Mutating a nanobody against human GVINP1

This site on human interferon-induced very large GTPase 1 (GVINP1) asks a binder to handle two kinds of chemistry at once. Leucines, phenylalanines and other nonpolar residues lie beside glutamates and lysines, so covering the greasy surface risks stripping water from charged groups that then need partners.

Target sequence: DKRLFVLSILGLQSSGKSTVLNALFGLQFTVSAGKCTQGAYMQLLKVEETFTEELGFDFVLAVDTEGLRAPEHSNKSKDRDNELVTFVIGLANLTLINIFGENPSEMQDILQIVVQAFLRMKQVKIFPSCLFVHQNVGEATATDQTMDGRRRLEQKLDEMAAIAAEQEQCLDVTCFSDVIRFDVNTHVYYFAHLWDGNPPMAPPNPRYSHNVQQLKSRILMTATQESRGNIMKISDVKSRVQ

Starting nanobody: QVQLVESGGGVVQPGRSLRLSCAASGFTFSTYAMGWYRQAPGKQRELVARISWSGGSTNYADSVKGRFTISRDNSKNTMYLQMNSLKPEDTAVYYCAAGYWYLTGSSFDYWGQGTQVTVSS

Folding the sequences together gives this model.
Amino acid sequence: DKRLFVLSILGLQSSGKSTVLNALFGLQFTVSAGKCTQGAYMQLLKVEETFTEELGFDFVLAVDTEGLRAPEHSNKSKDRDNELVTFVIGLANLTLINIFGENPSEMQDILQIVVQAFLRMKQVKIFPSCLFVHQNVGEATATDQTMDGRRRLEQKLDEMAAIAAEQEQCLDVTCFSDVIRFDVNTHVYYFAHLWDGNPPMAPPNPRYSHNVQQLKSRILMTATQESRGNIMKISDVKSRVQ
Amino acid sequence: QVQLVESGGGVVQPGRSLRLSCAASGFTFSTYAMGWYRQAPGKQRELVARISWSGGSTNYADSVKGRFTISRDNSKNTMYLQMNSLKPEDTAVYYCAAGYWYLTGSSFDYWGQGTQVTVSS
Repeated sequence: DKRLFVLSILGLQSSGKSTVLNALFGLQFTVSAGKCTQGAYMQLLKVEETFTEELGFDFVLAVDTEGLRAPEHSNKSKDRDNELVTFVIGLANLTLINIFGENPSEMQDILQIVVQAFLRMKQVKIFPSCLFVHQNVGEATATDQTMDGRRRLEQKLDEMAAIAAEQEQCLDVTCFSDVIRFDVNTHVYYFAHLWDGNPPMAPPNPRYSHNVQQLKSRILMTATQESRGNIMKISDVKSRVQ
Repeated sequence: QVQLVESGGGVVQPGRSLRLSCAASGFTFSTYAMGWYRQAPGKQRELVARISWSGGSTNYADSVKGRFTISRDNSKNTMYLQMNSLKPEDTAVYYCAAGYWYLTGSSFDYWGQGTQVTVSS
């Protein structure tokens, strides 16, 4: 029975999730490659035998989700998004929260759902990791907004944590760092536009490639740390999915 | 810009030793697995040795086990291949390669230009 590191990515419809997965694994995620359970697509990726003992796992289960918050909203759509996010966060060792662009309404909606899901995991003593990936922001945002953008995100997460804590009646929670291990300076990655200008006249943006390398390094560090803990087996994941 | 630059190749007599180096730049070296590949004339490129990001795990082709040693120095962004007891069959262009995720069937992300090693009497 093989050891499994579960990596998932969440984000709104058309939010660039496939671009992140392709940059990390060289994959074109399609429904034909994996199992679909309630809007989550899974693909099992084998680790080279040379590295399995040092990594502490034999496979990576890559979990991609259907887009959240489809343009035609309904009450059933909200309940389904909440169920999907809770399932994915509860399954994964590490969840990437993918935010595309600078639309405040879309950012708030996904943050609210994500924060509630992590709070529910805390209540049942499950402590998954997360990283935030904020894609397709302006050049100044990617370079000079490390302080302001991080501060705004931290404030928003703290607000959402307080709201969720009141709704779930969790007296111990006043900020997002009470919900999960989180440091806005080390858990948030900003990516500029993929191109430095408008395609096809523009060259690739060199800062995008650098930021991908930094994210790759953090994911590797997280995966090796998680493998020293309570790493799941394929049989355990199969039981949870069913 | 990522660069992998091999050095240390040359012409040597059978039974002698060479040490190859691969200097790396443009990426976070300490998080990449590295490898040496070689290609003899008329043959497919083959793996010689691999080393994990930390240097804690290594793997060798059967044809070089016991004779070649792969190592790395993450403080100098350099990987090495110590080649002892060289044989004419070791004649090839040797390539440095770097890869991030260690998935089966994945290509290494970056490759060097190669350095020639010739073992002849």

All structures and outcomes here are computed predictions, and none comes from an experiment. Numbering runs sequentially along each chain, without an antibody scheme. Each mutant is built on, and compared with, the best design so far, which I call the template.

At the start, the nanobody's CDR1 lies against the target helix carrying Q213, K216, S217 and L220. In CDR2, R50 forms a salt bridge with target E48, while S52, S54 and S57 hydrogen-bond to target E54. CDR3 puts W101 on the nonpolar patch and pairs its backbone with target K46 and E48.

The first mutant combines R50S in CDR2 with Y102R and S107Y in CDR3, and its predicted affinity is far lower. In the template, R50 and Y102 both rest on target F51, and S107 has no steady partner. The mutant cannot be placed confidently. Losing the salt bridge and putting a charge where an aromatic ring sat are plausible causes, but they cannot be separated.

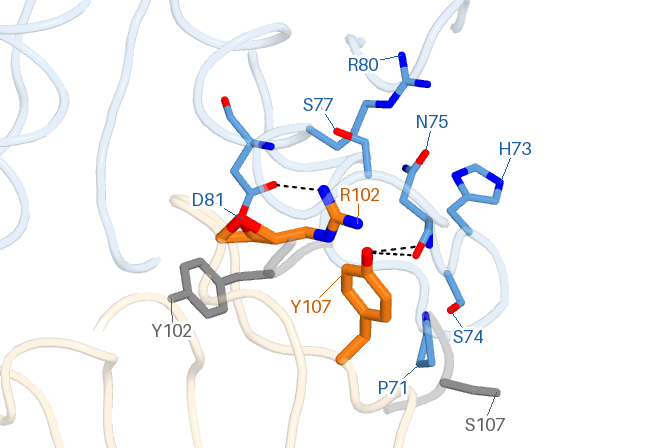
Y102R and S107Y, with the old binder laid onto the new pose, showing old side chains in gray, new ones in orange and target residues such as H73, R80 and D81 in blue. The close-ups each come from a single predicted structure, whose polar contacts are dashed; a bond that most other predictions lack is treated as absent in the text.

T31I in CDR1, together with W101L and S107Y, is strongly favored by the calculation. Isoleucine gives up threonine's hydrogen bond to target S217, keeps contact with S217 and L220, and reaches K216, whose long carbon chain may suit a nonpolar neighbor. W101 sat against target F25, F57, V60 and I219, whereas the smaller leucine only brushes the patch. Y107 finds target G26, and binder T28 and Y32 gain hydrogen bonds to target Q213 and K216, respectively. The gain belongs to the set, and all three mutations enter the template.

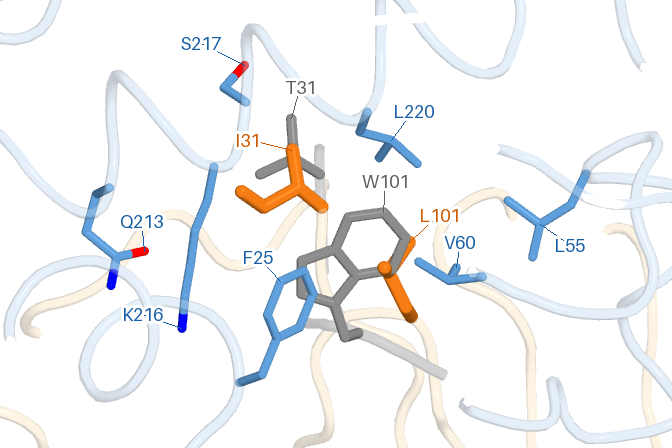
W101L and T31I with target F25, L55, V60, K216, S217 and L220.

Combining I31T with Y102W and S106D in CDR3 lowers predicted affinity. Tryptophan keeps tyrosine's backbone hydrogen bond to target E48 but trades F51 for L55, F57, V60, I219 and L220. T31 loses touch with target K216, and position 106 has no steady contact before or after. Wider nonpolar coverage evidently does not guarantee a better result.

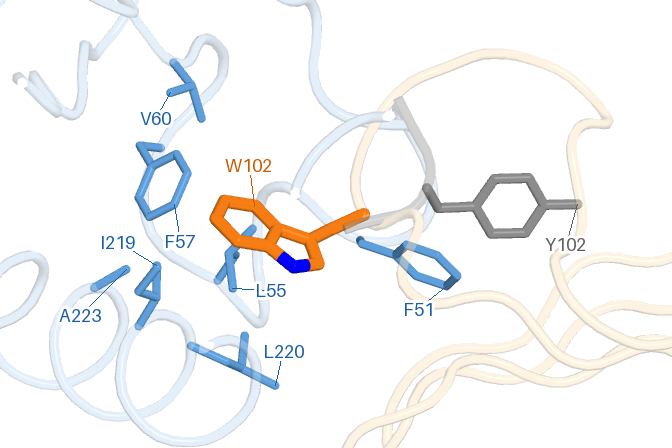
Y102W with target F51, L55, F57, V60, I219 and L220.

Y102W paired with Y107H leaves predicted affinity about the same. The tryptophan again spreads across the patch, now reaching target F25 and A223 as well. Meanwhile H107 lets go of target G26, and binder R50 and S57 lose their packing against target E48 and F51, respectively. Gains and losses may cancel.

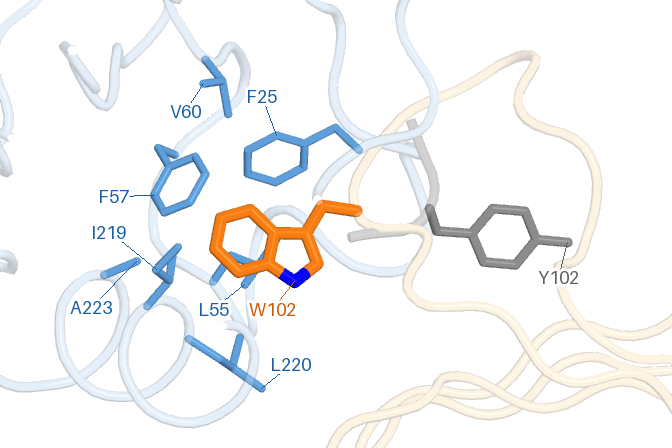
Y102W with target F25, L55, F57, V60, I219 and A223.

I31T plus Y102W is predicted to be tolerated, with no real gain. W102 covers much the same surface and binder W53 gains a hydrogen bond to target E54, but T31 loses target L220 and binder Y32 releases target Q213. Again this looks like a trade between loops, and the template stands.

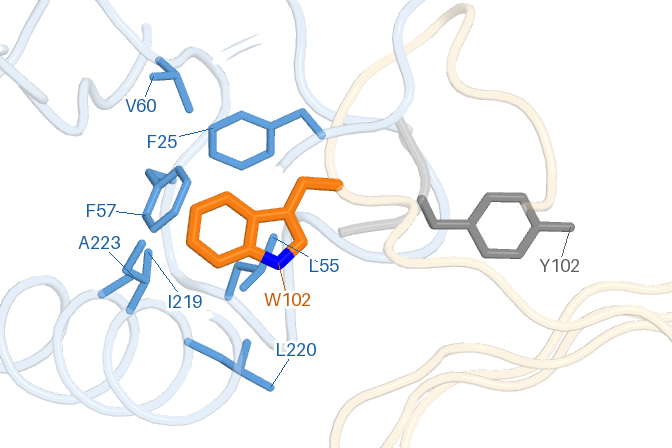
Y102W among target F25, L55, F57, I219, L220 and A223.

The CDR3 pair Y102H and D109S is predicted to be severely damaging. Y102 had rested on target F51, while D109, which met target K216 in the starting design, has no steady contact in this template. No reliable pose emerges for the mutant. Histidine may be too small and polar here, or the aspartate may support the loop's shape.

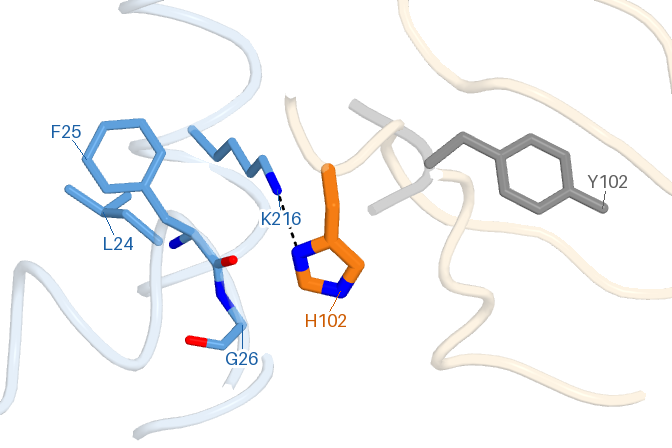
Y102H, with the old binder laid onto the new pose, near target L24, F25, G26 and K216.

With Y102W and S106D, predicted affinity is slightly higher, and both are carried forward. W102 keeps the backbone bond to target E48 and the contact with F51 while adding L55, as a larger ring can. D106 still has no steady partner. This design differs from the earlier I31T, Y102W, S106D mutant only in retaining I31, which argues for isoleucine there.

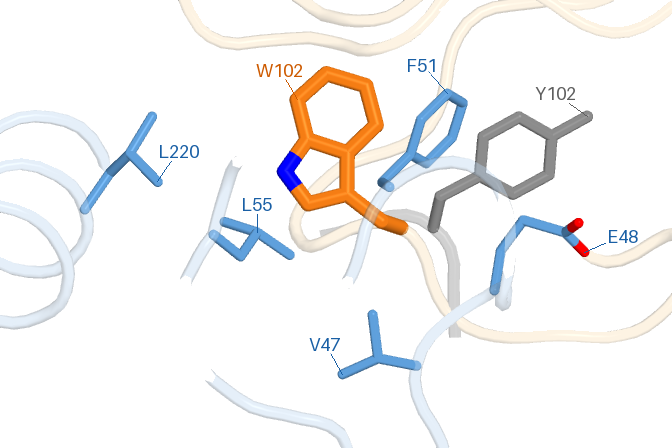
Y102W with target V47, E48, F51, L55 and L220.

Y107H alone is neutral in the calculation and is not kept. The tyrosine's contact with target G26 disappears and histidine finds no replacement, so that contact seems to be worth little.

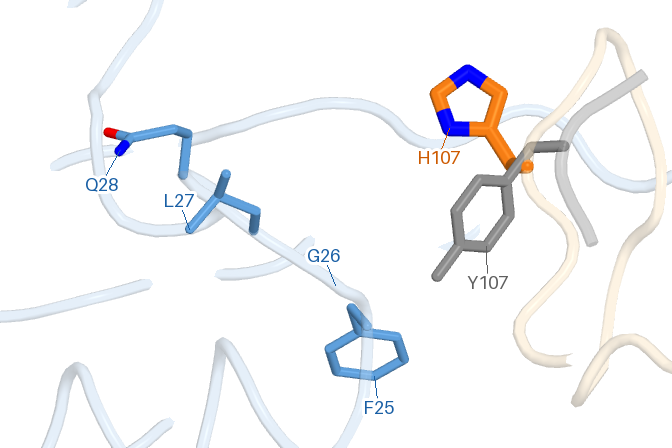
Y107H beside target F25, G26, L27 and Q28.

I31T with N59Y in CDR2 is strongly disfavored by the calculation. Position 59 touches target T50 with either side chain, so the added ring finds no new partner. Position 31, which spanned target K216, S217 and L220, now meets only S217. That is the visible loss, though the bulkier tyrosine could also contribute.

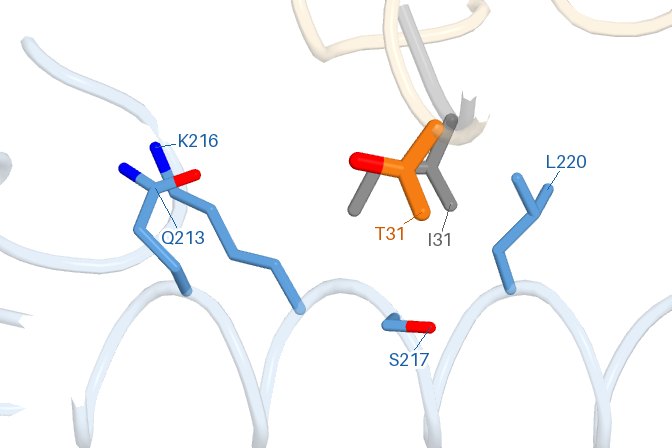
I31T with target Q213, K216, S217 and L220.

For I31T with L101T, predicted affinity is far lower. In the template, I31 lies along the target helix and L101 touches target F25; with threonine at both, the nanobody's placement becomes uncertain. Hydroxyl groups are costly to bury without partners, which may explain this, but neither mutation can be blamed alone.

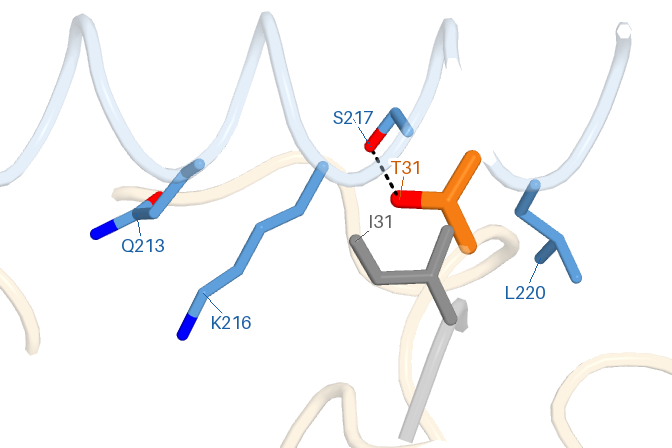
I31T and the target helix residues Q213, K216, S217 and L220.

I31T with Y107H is predicted to be very damaging. T31 retains only target S217, H107 leaves target G26, and binder Y32 loses its hydrogen bond to target Q213. New hydrogen bonds from CDR2 do not compensate. Since Y107H alone changes little on this template, I31T is the likely cause, perhaps because isoleucine helps seat CDR1 on the helix.

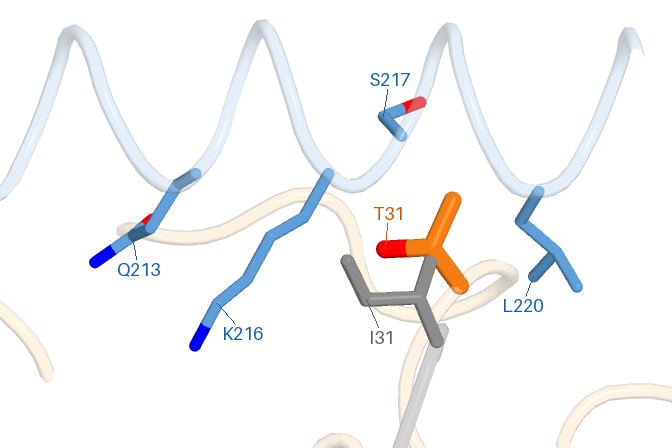
I31T shown against target Q213, K216, S217 and L220.

L101V, D106S and Y107H together make little difference to predicted affinity, so the template stays. Position 101 exchanges its contact with target F25 for a faint one with F51, S106 grazes target F25, and H107 loses target G26. Binder W102 picks up target F25 and I219, possibly covering for the shorter valine.

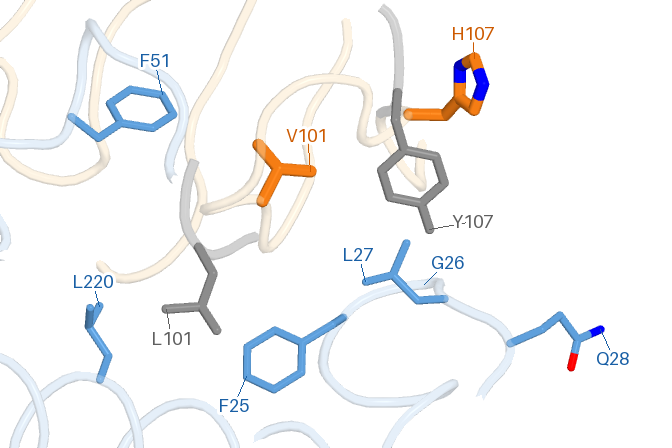
Y107H and L101V with target F25, G26, F51 and L220.

A mutant carrying G35S in CDR1 and L101I, L103Y, Y107H and Y110H in CDR3 is predicted to be advantageous and becomes the template. Position 101 moves from target F25 to L55 and L220, while W102 leaves target L55 for F25 and I219. Where L103 touched target L45, Y103 lies against target E48, hydrogen-bonds to it and pairs its backbone with target K46. The backbone bonds from binder W102 and T104 are lost. S35, H107 and H110 make no steady contact, so the old tyrosines' touches on target G26 and, faintly, Q213 are gone. The rearrangement at 101 to 103 is a plausible source of the gain, but no mutation is isolated.

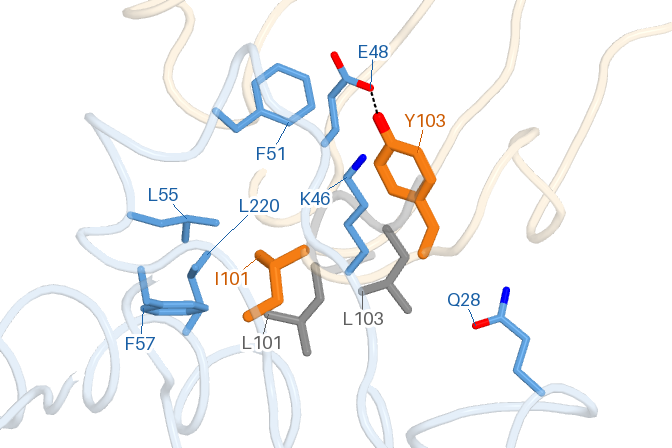
L103Y and L101I with target K46, E48, F51, L55 and L220.

S35G, I101V and H107Y give lower predicted affinity. Valine touches target L55 and L220 just as isoleucine did, positions 35 and 107 have no steady partners either way, and some packing is even gained elsewhere. The contacts do not explain this result.

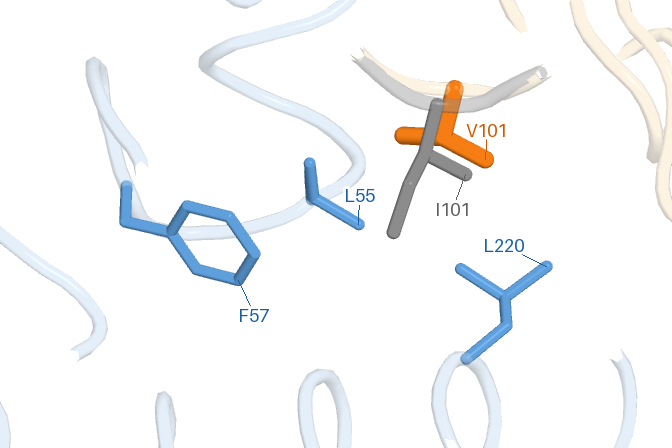
I101V with target L55, F57 and L220.

The best design overall is therefore the template that introduced Y103. It differs from the start by T31I, G35S, W101I, Y102W, L103Y, S106D, S107H and Y110H, with far higher predicted affinity and a confidently modelled interface.

Final sequence: QVQLVESGGGVVQPGRSLRLSCAASGFTFSIYAMSWYRQAPGKQRELVARISWSGGSTNYADSVKGRFTISRDNSKNTMYLQMNSLKPEDTAVYYCAAGYIWYTGDHFDHWGQGTQVTVSS

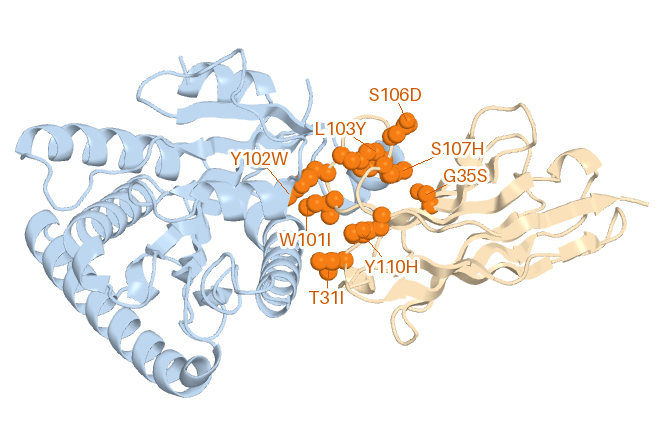
The whole final complex, with the target in pale blue, the binder in pale orange and side chains that differ from the start as orange spheres.

For this target, the predictions favor nonpolar side chains surrounded by well-matched polar ones. The clearest preference is isoleucine at binder position 31, lying across target K216, S217 and L220, with T28 and Y32 hydrogen-bonding nearby. In CDR3 they favor an aliphatic residue at 101 beside a large aromatic at 102, sharing the patch around target F25, L55, V60, I219 and L220. The best design also has tyrosine at 103 to meet target E48, and it keeps the original CDR2, with R50 paired to target E48, W53 on nonpolar surface and serines around target E54. Binder positions 106 and 107 contribute little direct contact.

The predictions argue against threonine at 31, which is tolerated in only one of the combinations that restore it. They also suggest caution with threonine at 101, arginine or histidine at 102, and removal of R50 or D109, although each of those is disfavored only in company with other mutations.